Student: The target is a flavodoxin-like domain from a Bacillota protein, and the binder is a helical minibinder.

Target: MKKVVVIYGSKYGTTEKYAKWISEELNCDLFSYKSIKKDNLLNYDTIIYGGGLYAGGVKGISILKNNFEKIKAKDIVIFTCGISDPKDMNNVNQINANINRIFDLQKNKITIFNLRGGIDYSKLTFLHKTMMKMLKKKVENIEEENLTNENREFLDTYGKKVYFMDKTEIRDIADFVKKKMNL

Starting binder: SVEDEIERIVQDAFDKLAAADGNEDKSDIVDDFVDQIRAVLKKDEDMEDEEEDIEYTLQLLDLIVFLLQGRRQ

Predicted complex (target, then binder):
Amino acid sequence: MKKVVVIYGSKYGTTEKYAKWISEELNCDLFSYKSIKKDNLLNYDTIIYGGGLYAGGVKGISILKNNFEKIKAKDIVIFTCGISDPKDMNNVNQINANINRIFDLQKNKITIFNLRGGIDYSKLTFLHKTMMKMLKKKVENIEEENLTNENREFLDTYGKKVYFMDKTEIRDIADFVKKKMNL
Amino acid sequence: SVEDEIERIVQDAFDKLAAADGNEDKSDIVDDFVDQIRAVLKKDEDMEDEEEDIEYTLQLLDLIVFLLQGRRQ
């Protein structure tokens, strides 16, 4: 039987929540990237890795990078989870370019899905509130002609509970994996 | 103030990420940013618990870069 695993690299819950939804839909194994051992990774035919975005890449992606020569013939699916709107192709192109520097997507069979998380300003720590206040001041000083739709959305939603997560997004991932498994 | 120091650290990381042209450069910039944030948090007793949020801090840094530059080339 073909074995599938979902692995996630995030402690904030958005990436983990997507990973849990995918594992439930596929009825497959689920691990945090910190809890799976590399020898167990080799036992799977399909590896789904989900990571939170950061300025230099995807959180925890090193588990794939460090084992890539041993797993590159497997079906590999990556999903990213960030606050930015993944329907904007500029965001998608930058994210995928960063992944391409690691894995050479032209040579290697890796499928990427870009998902959106959320933010709840009532749960921000002092550090995170400070960062967001700085950002708000800077965005407010952008001339109207230079404001992007993302800048406007940020200002309109500032201070509110914003839930961008969409469970239907994992359906595309699950359907893709089911096709690879001939299920 | 601690707030001013955080803003300086974030601004410095943003400016360096704006100037960077490779993954190696960005990784070093991010590591330096984390080290500076941790140093600020350790100086203030009331904020020692915030170190656990480094992953989310990095996601917010990414959002700052995105909104102010519209994703860097």

What is the site like?

Tutor: It includes a helical stretch of the target bearing Leu127, His128, Met131, Met134 and Leu135, plus loops around Tyr12, Tyr54 and Ser84. Every structure and every effect on binding discussed here is computed, not measured.

Student: What does V2F+E7Y do? In the binder's first helix, Val2 grazes target Phe126 and Glu7 rests on target Met134.

Tutor: The pair is predicted to be tolerated, without gain, so the starting binder remains the working design. The new rings lie on those same residues, but binder Ile6 loses target Phe126, so contacts may simply be traded.

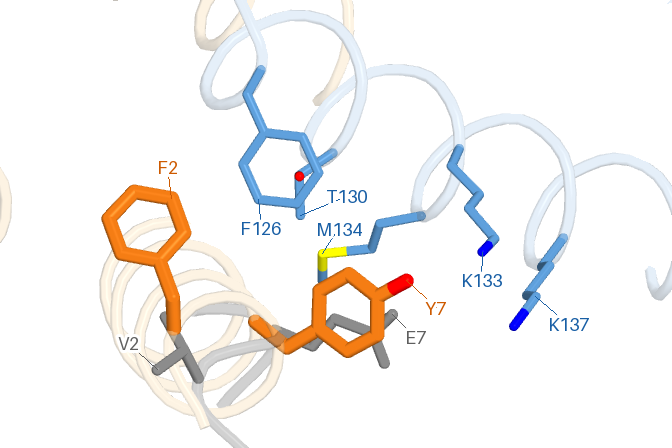
E7Y and V2F near target Phe126 and Met134, with old side chains gray, new ones orange and target residues blue. Dashes in these pictures mark polar contacts in a single prediction; only those that persist from model to model count as bonds in the text.

Student: And E52W+E55N+L60T, in the third helix? Glu52 has no steady partner, Glu55 meets target Ser10 and Lys59, and Leu60 sits against target His128, Met131 and Met132.

Tutor: That candidate is predicted to bind far worse. The tryptophan hardly reaches the target, Asn55 keeps its hydrogen bond to target Ser10 but leaves Lys59, and Thr60 leaves target His128. Lost charge pairing or poorer hydrophobic filling could each be responsible.

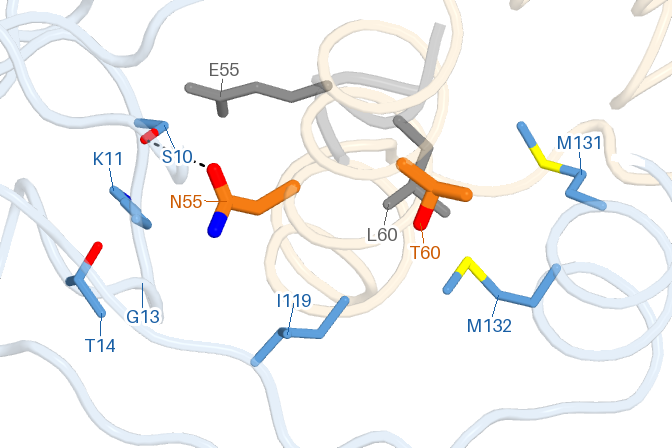
E55N and L60T with target Ser10, Lys11, Met131 and Met132.

Student: In the same helix, Asp53 touches target His128, Ile54 has no lasting contact, and Ile64 lies on target Met131 and Leu135. How does D53I+I54V+I64E fare?

Tutor: It is predicted to be severely damaging, and no reliable binding mode emerges. A charge against a greasy surface makes I64E the natural suspect, though nothing isolates it.

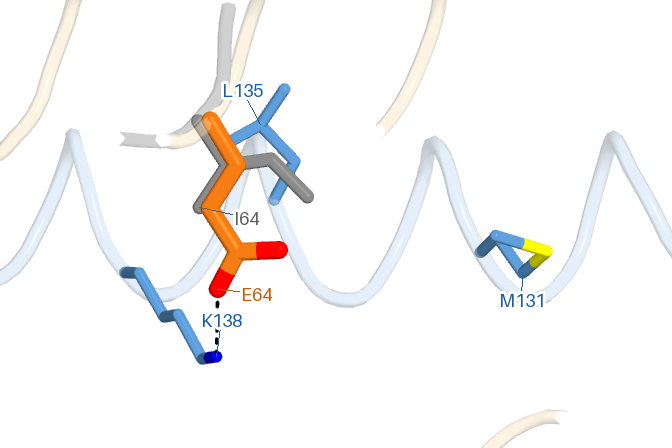
I64E with target Met131, Leu135 and Lys138.

Student: What about L17M+F66Y+L67W? Leu17 contacts target Ala55, Phe66 target Ser84 and Glu150, and Leu67 target Leu135, Glu150 and Phe154.

Tutor: This is expected to be a much weaker binder. Its placement is too uncertain to read contacts from, but larger rings may crowd the end of the third helix.

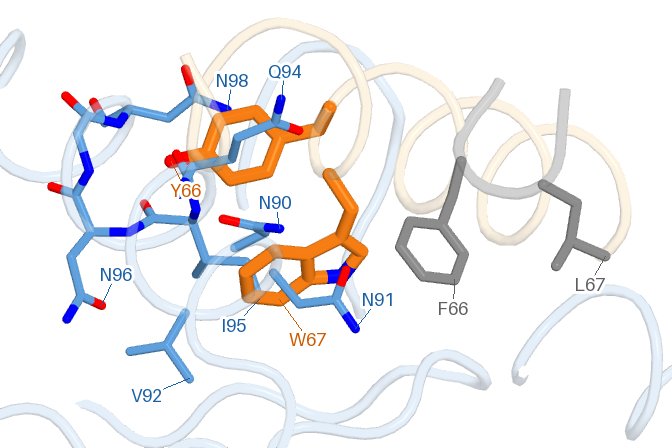
L67W and F66Y, with the variant laid onto the earlier design's pose, near target Asn91, Gln94 and Asn98.

Student: Take E3L+D53S. Glu3 touches target Thr130 and forms a salt bridge with target Lys133, while Asp53 leans on target His128.

Tutor: Predicted binding is essentially unchanged. Leu3 exchanges the salt bridge for contact with target Phe126, and Ser53 hydrogen-bonds to target His128 through its backbone. Neither acid appears essential, but the working design stays.

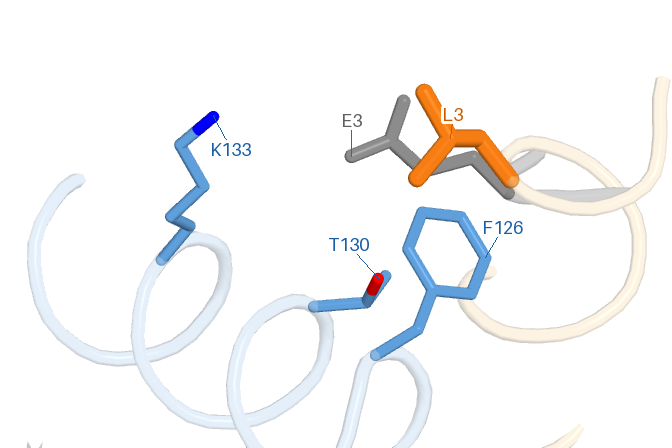
E3L with target Phe126, Thr130 and Lys133.

Student: Y56L+D62N+F66V runs along the third helix. Tyr56 touches target Tyr12, Leu124 and His128, Asp62 target Tyr54, and Phe66 target Ser84 and Glu150. What happens?

Tutor: It is predicted to improve binding and becomes the working design. Leu56 retains target His128, Asn62 adds target Leu53, and Val66 meets target Ser84 and Asn91. Smaller side chains and one less charge may let the helix seat more comfortably, though the credit can't be divided.

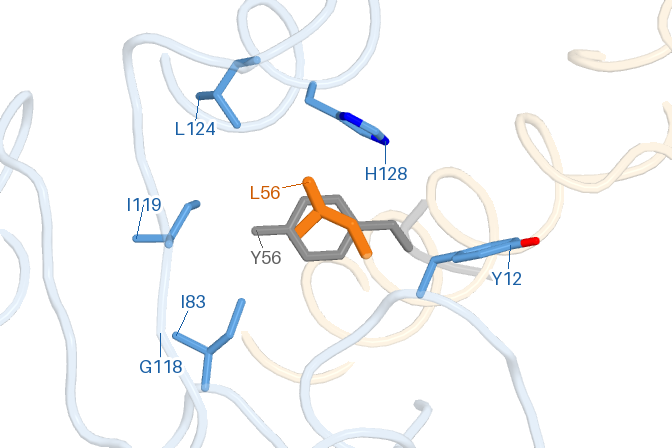
Y56L with target Tyr12, Leu124 and His128.

Student: Arg71, in the binder's tail, only brushes target Asn146 and Thr148. Does R71A matter?

Tutor: It is computed to be neutral and isn't carried forward. Ala71 touches target Ile142, but this peripheral position probably contributes little.

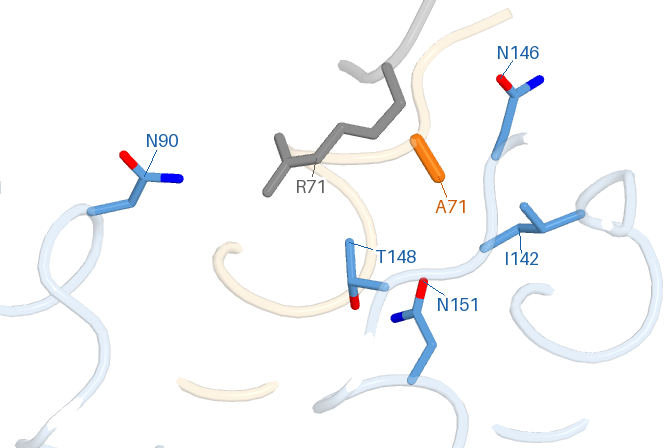
R71A with target Ile142, Asn146 and Thr148.

Student: How about V10I+N62H? Val10 nestles against target Thr130, Met131 and Met134, and Asn62 against target Leu53 and Tyr54.

Tutor: The combination is computed to be unfavorable. Ile10 adds target Leu127 and His62 adds target Ala55, yet binder Ile6 loses target Leu127. Extra bulk at either position may displace neighbors.

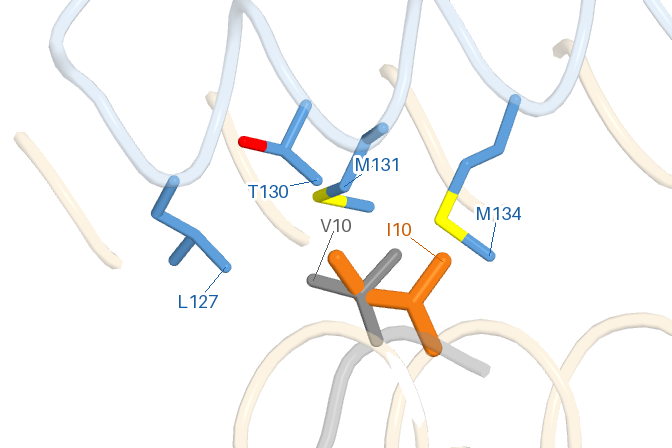
V10I with target Leu127, Thr130, Met131 and Met134.

Student: And N62I alone, replacing that asparagine beside target Leu53 and Tyr54?

Tutor: It is predicted to impair binding greatly. Ile62 keeps target Tyr54 but swaps Leu53 for Ala55, and the binder's first helix loses some packing. This spot seems to suit a compact polar side chain better than a branched hydrophobic one.

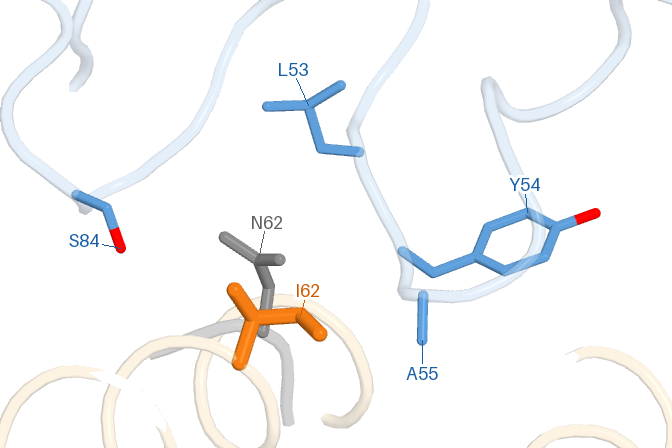
N62I with target Leu53, Tyr54, Ala55 and Ser84.

Student: Gln11 lies on target Met134, Glu52 now on target Tyr12, and Leu58 on target Tyr54 and Lys59. What comes of Q11V+E52I+L58W?

Tutor: The candidate is predicted to bind about as well, so the working design stands. Trp58 spreads over target Leu53, Tyr54 and Ala55, while Val11 and Ile52 make only glancing contact. The binder shifts and its Val10 leaves target Met131, perhaps offsetting what the ring adds.

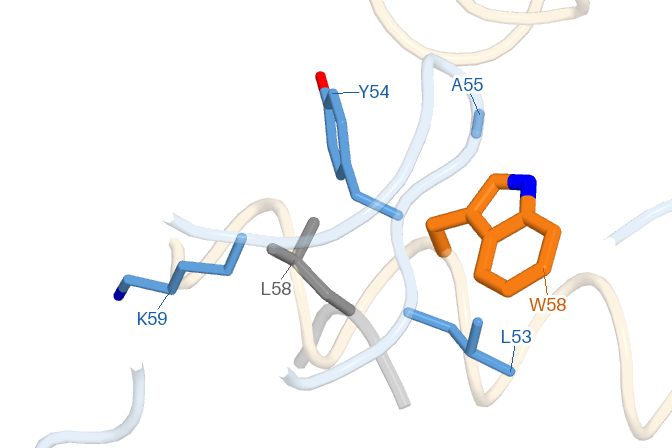
L58W with target Leu53, Tyr54, Ala55 and Lys59.

Student: What does F14V do? In the first helix, Phe14 covers target Met131, Met134, Leu135 and Lys138.

Tutor: It is predicted to be advantageous and joins the working design. Val14 itself has no steady target contact, but binder Glu7 regains target Met134, and binder Gln11 its hydrogen bond to target Lys138. The ring may have been propping the helix away from a better fit.

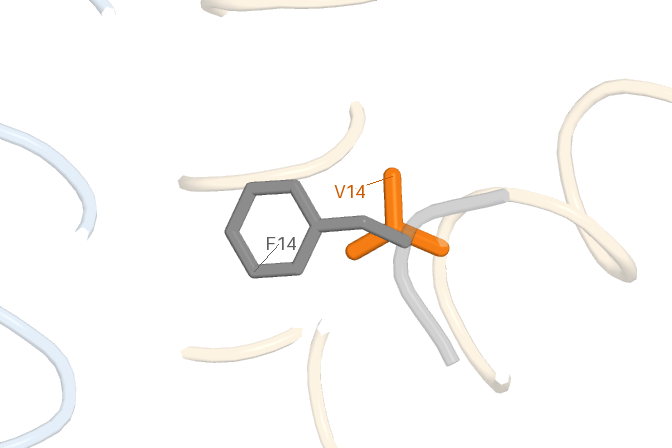
F14V, with the old binder laid onto the new pose and no target residue close enough to draw.

Student: Leu63, in the third helix, contacts target Ile83, Ser84 and Leu135. What about L63E?

Tutor: Expect a far weaker binder. Glu63 hydrogen-bonds to target Ser84, but loses target Leu135 and sits near target Glu150. One hydrogen bond probably can't repay the lost hydrophobic packing and the repulsion between acids.

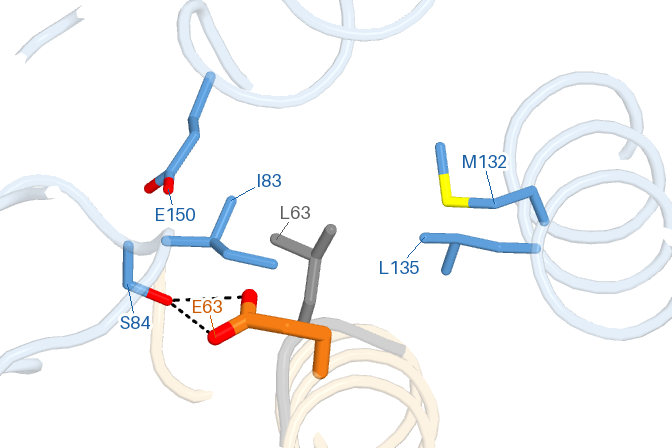
L63E with target Ile83, Ser84, Leu135 and Glu150.

Student: And E55D+L58E? Glu55 hydrogen-bonds to target Ser10 and touches target Lys59, while Leu58 rests on target Tyr54.

Tutor: The pair is computed to be favorable and is carried into the working design. Both acids form salt bridges with target Lys59, Asp55 hydrogen-bonds to the backbone of target Lys11, and Glu58 keeps target Tyr54. These acids have a positive partner, which plausibly explains the gain, though their separate shares are unknown.

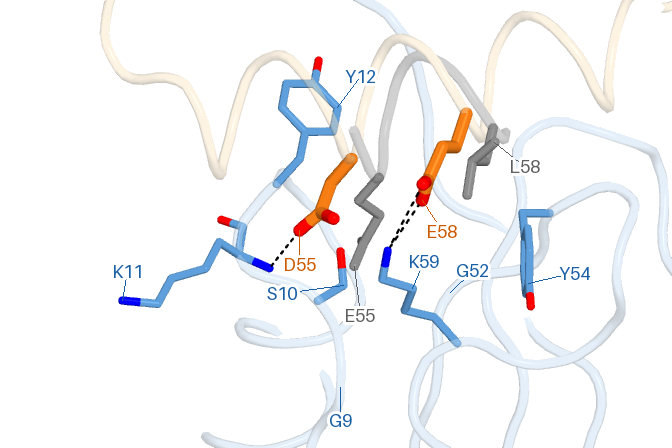
E55D and L58E with target Ser10, Lys11, Tyr54 and Lys59.

Student: In the second helix, Ser27 now touches and hydrogen-bonds to target Tyr54. How does S27R fare?

Tutor: It is predicted to bind worse. Arg27 finds no stable partner, and binder Gln11 loses its hydrogen bond to target Lys138. The long arginine apparently can't reproduce serine's close approach to the tyrosine.

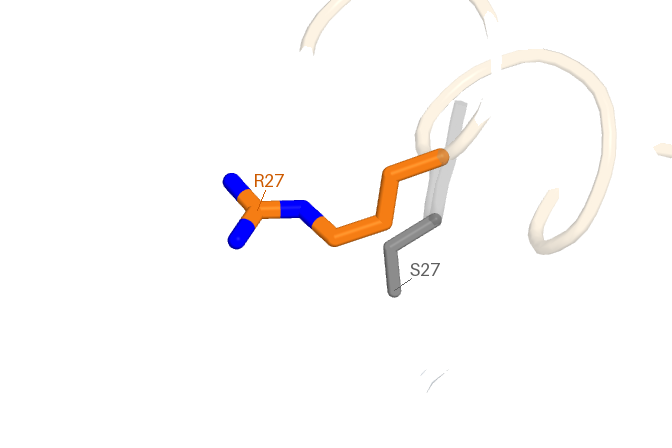
S27R, with the old binder laid onto the new pose and no target residue near enough to show.

Student: What of K26N+D53R? Lys26 skims target Ala55 and Gly56. Asp53 rests on target His128 and hydrogen-bonds to it through the backbone.

Tutor: Together they are predicted to impair binding. Asn26 has no lasting contact, Arg53 keeps only the backbone bond, and the first helix slips off target Met134 at binder Glu7. The contacts don't reveal which edit is responsible.

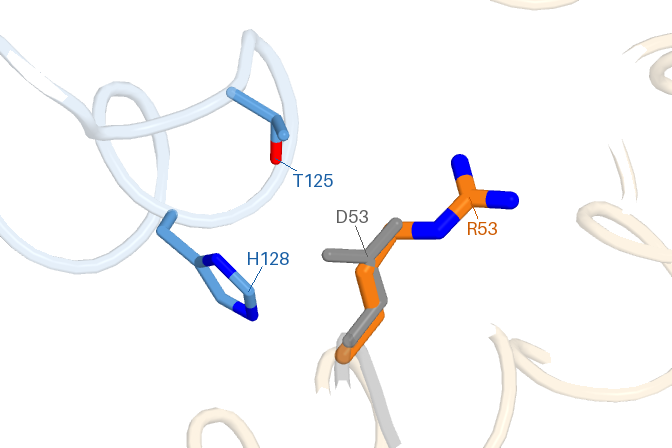
D53R with target Thr125 and His128.

Student: Then D53R+L60I, with Asp53 on target His128, and Leu60 on target His128, Met131 and Met132?

Tutor: This is predicted to be tolerated, leaving the working design as it is. Arg53 both bonds to and lies against target His128, while Ile60 keeps leucine's partners and adds target Ile119. Similar hydrophobic bulk seems sufficient there. The result also casts suspicion on K26N in the previous candidate, unless Ile60 masks a cost of the arginine.

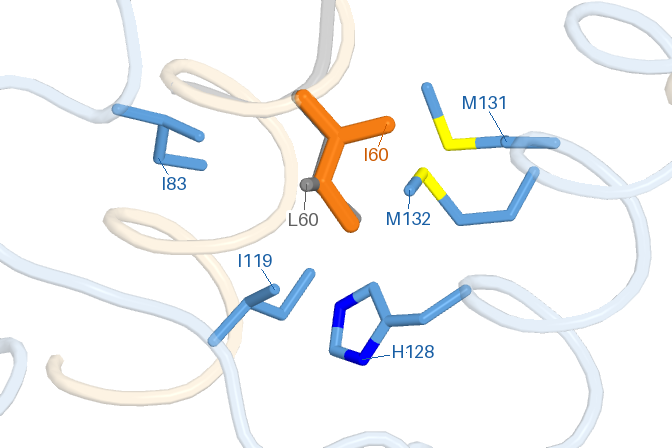
L60I with target Ile119, His128, Met131 and Met132.

Student: What does L67Q do? Leu67 contacts target Leu135, Glu150 and Phe154, and its backbone hydrogen-bonds to target Asn151.

Tutor: Predicted binding hardly moves, and the edit isn't kept. Gln67 still lies on target Leu135 and Phe154, and adds hydrogen bonds to target Asn151 and the backbone of Glu150. These may compensate for its lower hydrophobicity.

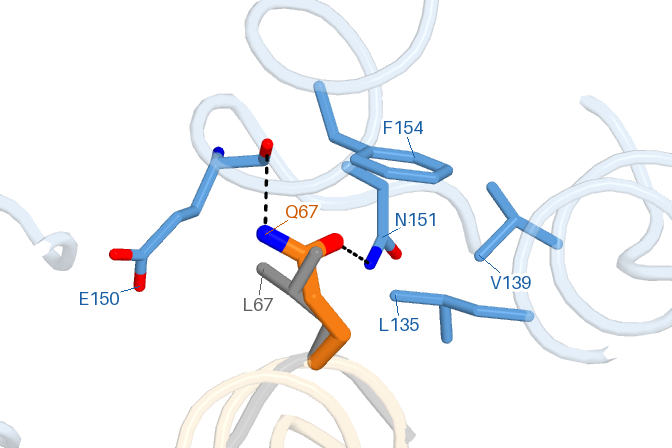
L67Q with target Leu135, Glu150, Asn151 and Phe154.

Student: Which design is best overall?

Tutor: The one carrying F14V+E55D+Y56L+L58E+D62N+F66V, which is predicted to bind far better than the start, with a confidently modelled interface.

Final binder: SVEDEIERIVQDAVDKLAAADGNEDKSDIVDDFVDQIRAVLKKDEDMEDEEEDIDLTEQLLNLIVVLLQGRRQ

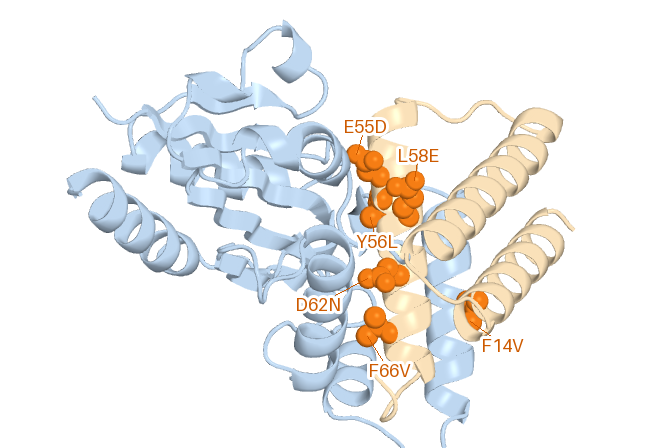
The whole final complex, with the target pale blue, the binder pale orange and side chains that differ from the start as orange spheres.

Student: So what does this target want from a binder?

Tutor: The predictions favor a hydrophobic face of moderate-sized side chains. Binder Leu60, Leu63 and Ile64 cover target Met131, Met132, Leu135 and Ile83, supported by binder Ile6 and Val10 along target Leu127 to Met134. Leu63 has the most direct evidence, while position 60 appears to accept isoleucine and position 67 accepts glutamine.

Beside that face, they favor acids at binder positions 55 and 58 for target Lys59, and small polar residues, Ser27 and Asn62, at target Tyr54. Valine is preferred to phenylalanine at position 14, and smaller side chains at 56 and 66 are favored as part of a combination.

They argue against an acid at 63 and probably 64, isoleucine at 62, arginine at 27, and possibly larger rings at 66 and 67. Throughout, added contacts alone are a poor guide to predicted binding, and matching each side chain's size and charge to its surroundings appears to matter more.